# Swaps in a nanobody against a DNA ligase BRCT domain

The target was the BRCT domain of DNA ligase from Caldicellulosiruptor saccharolyticus.

Target sequence: AKSDILKGYTFVLTGALSKYSRSQAKEILESLGARVSESVSKKTTAVIVGEDPGSKLTKAQELNVKILYEQDFERLISAKSHEEVEKILM

Starting nanobody, numbered sequentially: QVQLVESGGGMVQPGGSLRLSCAASGFSLSDYYMSWVRRAPGKGPEWVSDILIRLGRTWYADSVKGRFTISRDNAKNTLYLQMNSLKPEDTALYYCARSEGADGDVTDHWGQGTQVTVSS

Predicted complex (target, then binder):
Amino acid sequence: AKSDILKGYTFVLTGALSKYSRSQAKEILESLGARVSESVSKKTTAVIVGEDPGSKLTKAQELNVKILYEQDFERLISAKSHEEVEKILM
Amino acid sequence: QVQLVESGGGMVQPGGSLRLSCAASGFSLSDYYMSWVRRAPGKGPEWVSDILIRLGRTWYADSVKGRFTISRDNAKNTLYLQMNSLKPEDTALYYCARSEGADGDVTDHWGQGTQVTVSS
Repeated sequence: AKSDILKGYTFVLTGALSKYSRSQAKEILESLGARVSESVSKKTTAVIVGEDPGSKLTKAQELNVKILYEQDFERLISAKSHEEVEKILM
Repeated sequence: QVQLVESGGGMVQPGGSLRLSCAASGFSLSDYYMSWVRRAPGKGPEWVSDILIRLGRTWYADSVKGRFTISRDNAKNTLYLQMNSLKPEDTALYYCARSEGADGDVTDHWGQGTQVTVSS
């Protein structure tokens, strides 16, 4: 069943996560109400960075966009409240 | 039925201040990016400010930085724009807008607008 715990947030994925394919990670985020975009903007909520990230990480750093790693991704998708999510994304 | 109703516009001398309000109904502000956009006479829409409500992250056009402040009252489900140090070039019809996310700035609802006129 779909959830809205991540509604209103936009994420970008870059690099390879160890436990999830890009498709799986995207599908999980979308099932929780998030948007997943192919490009980074200064209003992107966060970029989720796996191994061997490409130019999207560089862009996120240039724009001062929040950077999350796989450990953060796992906390995010397991969160039980908006407040837990907000703490991760702040 | 999503509604956005702006208010608080008026006439003011240069250097003055106004606070605009945007009352939202039919949805929670917290689930969206919310924006102020303005349309000056004879010009197209100009983005003024955004807020990602849940995280309190704000963005401003260079032309208004330091003078305008976007904020909200979640209990009243209302968005605000505090406008200080107003200039004649701030004269415009001001709209609040709702967007689904950061990417592309896709606006799916607009208010009717509130007129701000700055003249000496």

All structures, and every gain, loss or tie, were computed rather than measured.

## Step 1: Tyr33→Glu

Tyr33→Glu in CDR1 was predicted to bind worse. The tyrosine had hydrogen-bonded to the target's Thr45 and Lys43 backbone, and the variant could not be placed reliably. Glutamate is shorter and normally cannot donate a hydrogen bond, so it probably could not take over that role.

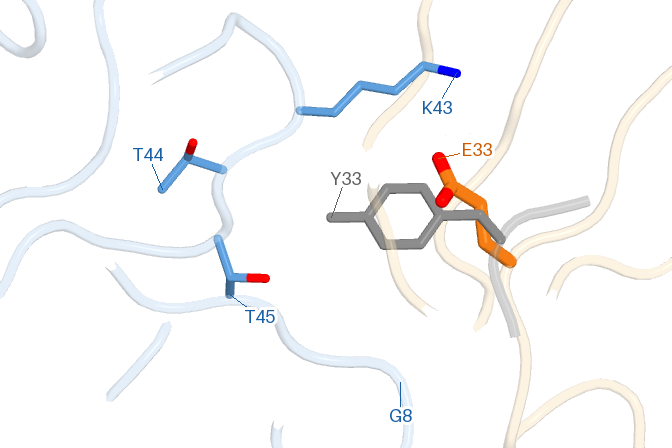
Tyr33→Glu near target Lys43 and Thr45, with the old side chain gray, the new one orange and target residues blue. Only one of the repeated predictions is pictured each time, with dashes for its possible hydrogen bonds; only those that persist from model to model count as bonds in the text.

## Step 2: Arg54→Gln

Predicted binding was far weaker with Arg54→Gln. This CDR2 arginine had rested against target Tyr9 and His82. No dependable complex emerged, but glutamine may have lacked the reach and broad, charged face that suit arginine to aromatic neighbours.

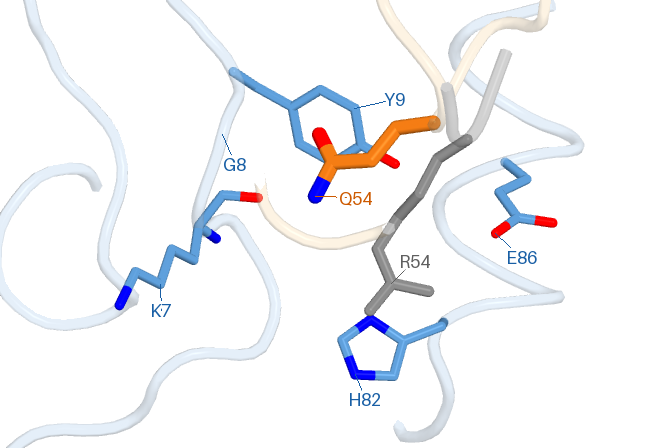
Arg54→Gln laid onto the earlier design's pose, near target Tyr9 and His82.

## Step 3: Asp31→Glu/Trp59→Asp

Asp31→Glu/Trp59→Asp ranked far worse. Asp31 had leaned on target Lys7, while Trp59 had covered target Lys43 and hydrogen-bonded to the Lys42 backbone. The variant's placement was uncertain. Losing the large indole seemed the likelier cause, although neither swap was tested alone.

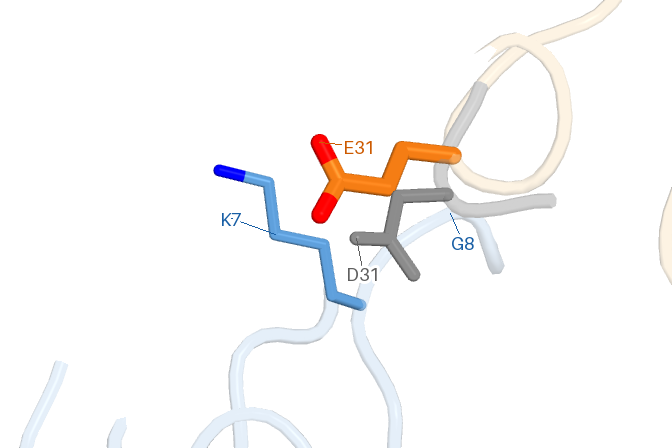
Asp31→Glu beside target Lys7 and Gly8.

## Step 4: Asp31→Tyr

Asp31→Tyr was predicted to improve binding and entered the working design. The CDR1 tyrosine still lay against target Lys7, perhaps giving the lysine's hydrocarbon stem a broader surface. The binder's Arg54 also gained hydrogen bonds to target His82 and the Lys7 backbone, so some benefit may have been indirect.

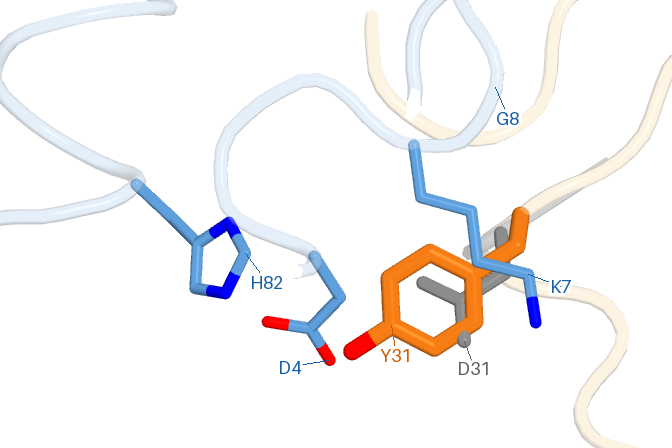
Asp31→Tyr with target Asp4, Lys7 and His82.

## Step 5: Asp103→Pro

The modelled interface deteriorated with Asp103→Pro in CDR3. A hydrogen bond to target Ser37 gave way to simple packing. Hydrogen bonds from binder Tyr33, Arg54 and Ala102 to target Thr45, Lys7 and Thr10, respectively, also vanished. Proline has no polar side chain, and its rigidity may have disturbed the loop.

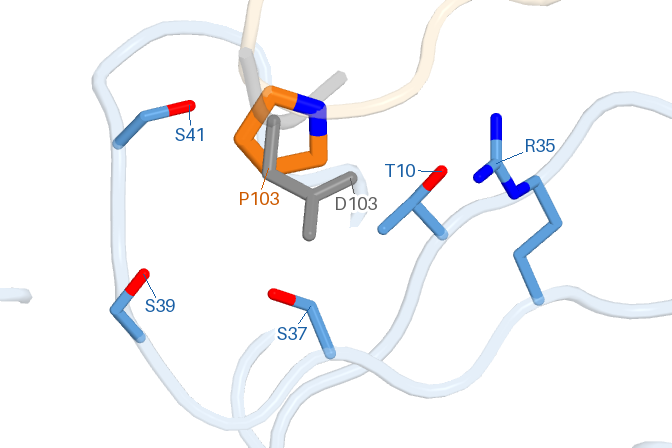
Asp103→Pro near target Thr10, Arg35 and Ser37.

## Step 6: Tyr33→Ile/Asp103→Glu

Tyr33→Ile/Asp103→Glu ranked better, and both swaps were kept. Ile33 traded the tyrosine's hydrogen bonds for packing against target Lys43. Glu103 held the bond to target Ser37, added one to Ser39 and touched Ser41, while binder Asp50 and Ala102 lost some packing. The longer acid may have reached these serines more easily, but neither swap could be credited separately.

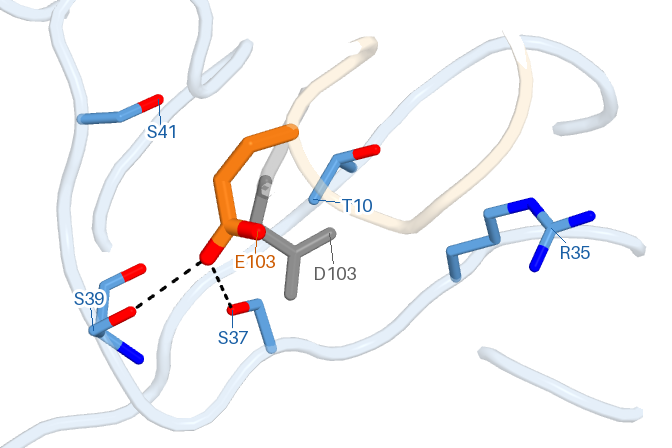
Asp103→Glu with target Arg35, Ser37, Ser39 and Ser41.

## Step 7: Arg54→Ile/Trp59→Asp

Arg54→Ile/Trp59→Asp was predicted to impair binding severely. By now Arg54 hydrogen-bonded to target His82 and the Ile5 and Lys7 backbones, and Trp59 lay across target Lys42 and Lys43. The variant had no trustworthy pose. Isoleucine cannot make those bonds and aspartate offers little packing surface, so either could have been responsible.

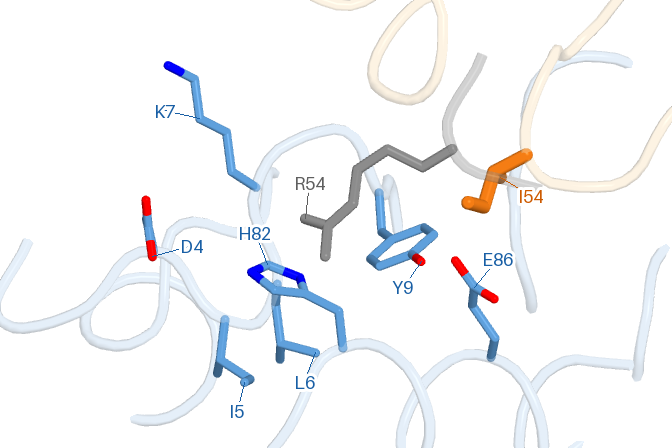
Arg54→Ile among target Ile5, Lys7, Tyr9 and His82.

## Step 8: Arg57→His

With Arg57→His in CDR2, the nanobody was predicted to bind far worse. Arginine had hydrogen-bonded to the target backbone at Thr45 and Leu89. Histidine was probably too short to bridge them, though no reliable structure was available to show this.

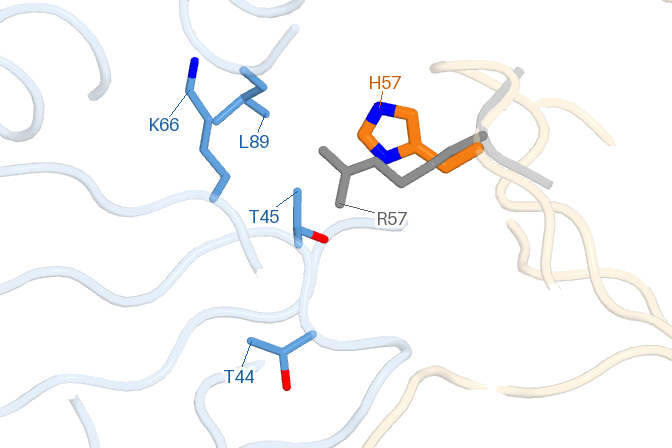
Arg57→His near target Thr45 and Leu89.

## Step 9: Arg54→Ser

Arg54→Ser ranked worse than the working design. Serine touched and hydrogen-bonded to target Tyr9, but gave up His82 and the Ile5 and Lys7 backbones. New packing by binder Asp50 and Leu55 did not compensate. A small polar residue apparently did only part of arginine's job.

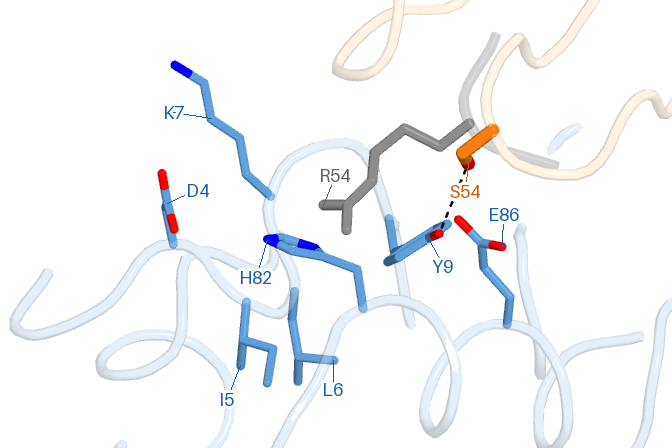
Arg54→Ser with target Ile5, Lys7, Tyr9 and His82.

## Step 10: Arg57→Lys

Arg57→Lys made predicted binding much weaker. Lysine lost the backbone bonds to target Thr45 and Leu89 and only grazed Asn64 and Val65. Binder Glu103 also lost its bond to target Ser39. Since the charge was unchanged, the site seemed to depend on arginine's forked guanidinium group, which can donate hydrogen bonds to well-separated acceptors.

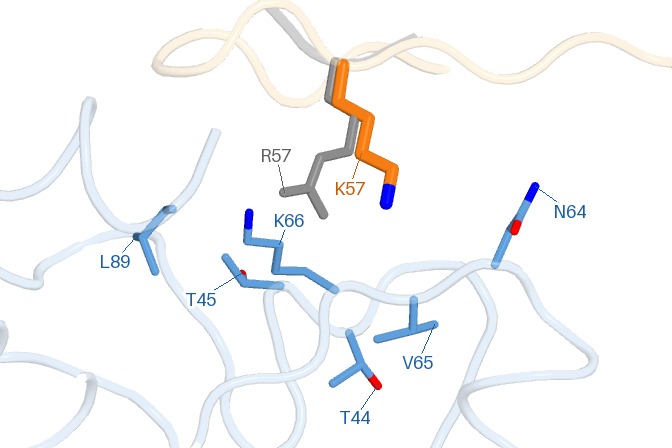
Arg57→Lys near target Thr45, Asn64, Val65 and Leu89.

## Step 11: Gly104→Glu

The modelled interface improved with Gly104→Glu, which was carried forward. Glycine had only brushed target Lys43, and glutamate made similarly light contact with Lys42 and Lys43, where its opposite charge may have helped. CDR3 contacts also shifted: Ala102 moved its backbone hydrogen bond from target Thr10 to Ser41 and packed against Thr10, while Glu103 lost its bond to Ser39. Elsewhere, binder Asp50 regained packing against Lys43, and Trp59 lost it against Lys42.

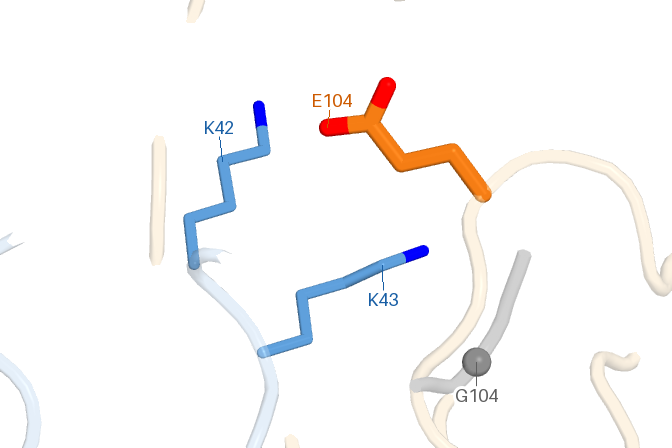
Gly104→Glu beside target Lys42 and Lys43, with the old binder laid onto the new pose.

## Step 12: Leu55→Ile

Leu55→Ile was predicted to bind worse. Both isomers nestled against target Tyr9, Glu86 and Leu89, but the neighbouring binder Arg54 lost its hydrogen bonds to Tyr9 and the Ile5 and Lys7 backbones. Branching closer to the main chain may have nudged this part of CDR2 out of position.

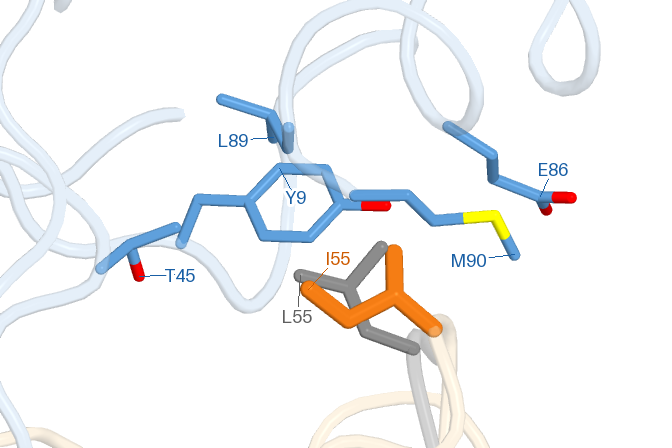
Leu55→Ile against target Tyr9, Glu86 and Leu89.

## Step 13: Ser30→Arg/Val106→Ala

Predicted binding was stronger with Ser30→Arg/Val106→Ala, and both joined the working design. Neither original residue had touched the target consistently, nor did Ala106. Arg30 just reached target His82 and Glu86, and binder Trp59 recovered its packing against target Lys42. Attraction to Glu86 was possible, but these contacts did not clearly explain the gain or which swap supplied it.

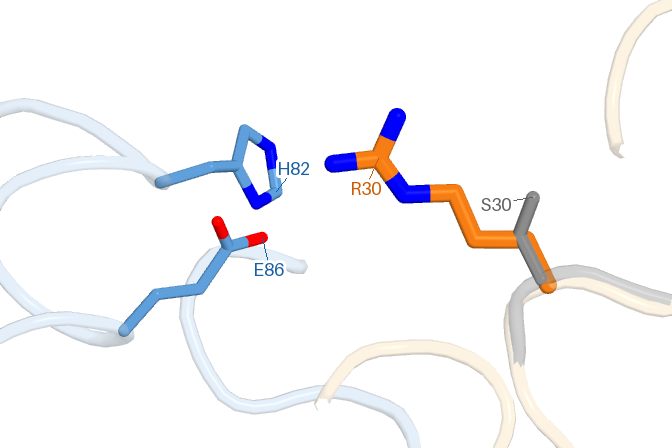
Ser30→Arg near target His82 and Glu86.

## Step 14: Arg57→Thr

Arg57→Thr was predicted to impair binding. Threonine made no lasting contact, presumably falling short of the target backbone at Thr45 and Leu89. Binder Tyr31 and Ala102 gained hydrogen bonds to target Asp4 and Thr10, but Glu103 lost its bond to Ser37.

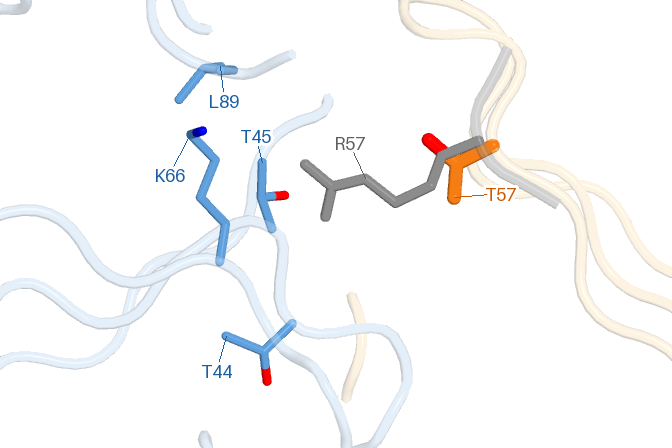
Arg57→Thr with target Thr45 and Leu89.

## Step 15: Ile33→Phe/Arg54→Tyr

Ile33→Phe/Arg54→Tyr ranked far worse. Ile33 had sat against target Lys43, and Arg54 had bonded to target Ile5, Lys7, Tyr9 and His82. The variant found no convincing placement. Earlier swaps made the loss of arginine a plausible cause, leaving phenylalanine's effect unknown.

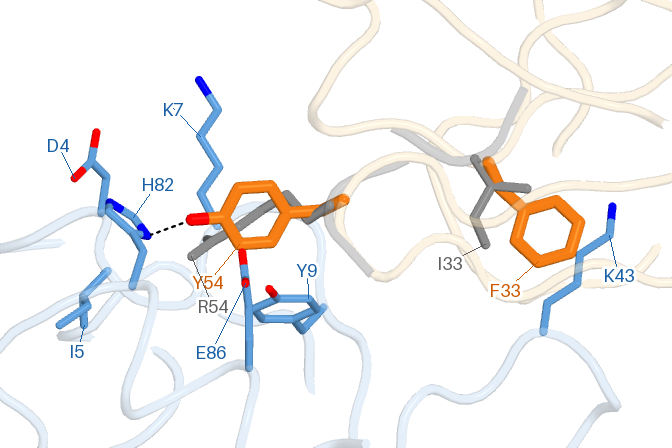
Ile33→Phe/Arg54→Tyr with target Lys7, Tyr9, Lys43 and His82.

## Step 16: Tyr31→Trp

Tyr31→Trp left predicted binding about the same, so tyrosine stayed. Tryptophan kept the contact with target Lys7 and extended to His82. Binder Ala102 regained its backbone bond to target Thr10, while Glu103 lost its bond to Ser37, and these changes may have cancelled out.

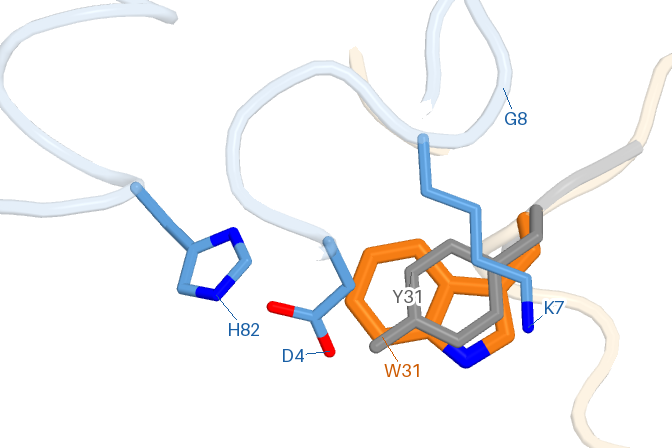
Tyr31→Trp beside target Lys7 and His82.

## The final design and what the target favors

The best design carried Ser30→Arg/Asp31→Tyr/Tyr33→Ile/Asp103→Glu/Gly104→Glu/Val106→Ala. It ranked far better than the start, with a confidently predicted interface.

Final sequence: QVQLVESGGGMVQPGGSLRLSCAASGFSLRYYIMSWVRRAPGKGPEWVSDILIRLGRTWYADSVKGRFTISRDNAKNTLYLQMNSLKPEDTALYYCARSEGAEEDATDHWGQGTQVTVSS

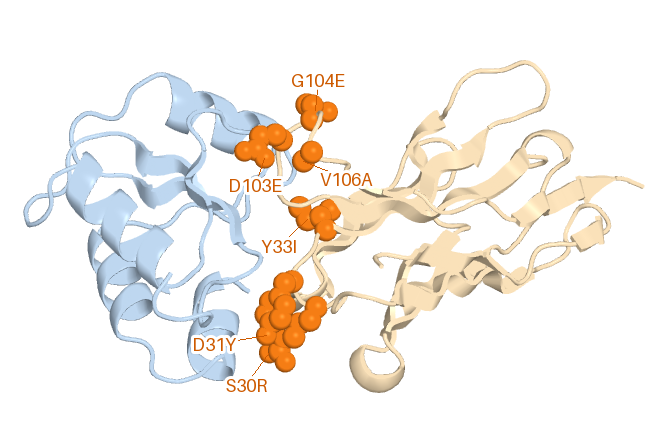
The final complex, with the target pale blue, the binder pale orange and side chains that differ from the start as orange spheres.

The predictions favored an interface anchored by CDR2 arginines. Arg54 bonded to target Tyr9, His82 and the Ile5 and Lys7 backbones, while Arg57 bridged the target backbone at Thr45 and Leu89. Between them, Leu55 supplied nonpolar packing against target Tyr9, Glu86, Leu89 and Met90.

Around target Lys42 and Lys43, the favored design combined packing from Ile33, Trp47 and Trp59 with negative charge from the Asp50 salt bridge and nearby Glu104. An aromatic residue at binder position 31 suited target Lys7. Glu103 paired with target Arg35 and Ser37, although its advantage over aspartate was never isolated.

The predictions argued against replacing either arginine, even with lysine at 57, and against glutamate at 33, isoleucine at 55 or proline at 103. Aspartate at 59 also looked risky, though it appeared only in paired swaps. Matching charge or size alone did not preserve predicted binding when hydrogen bonds to the target's backbone were lost.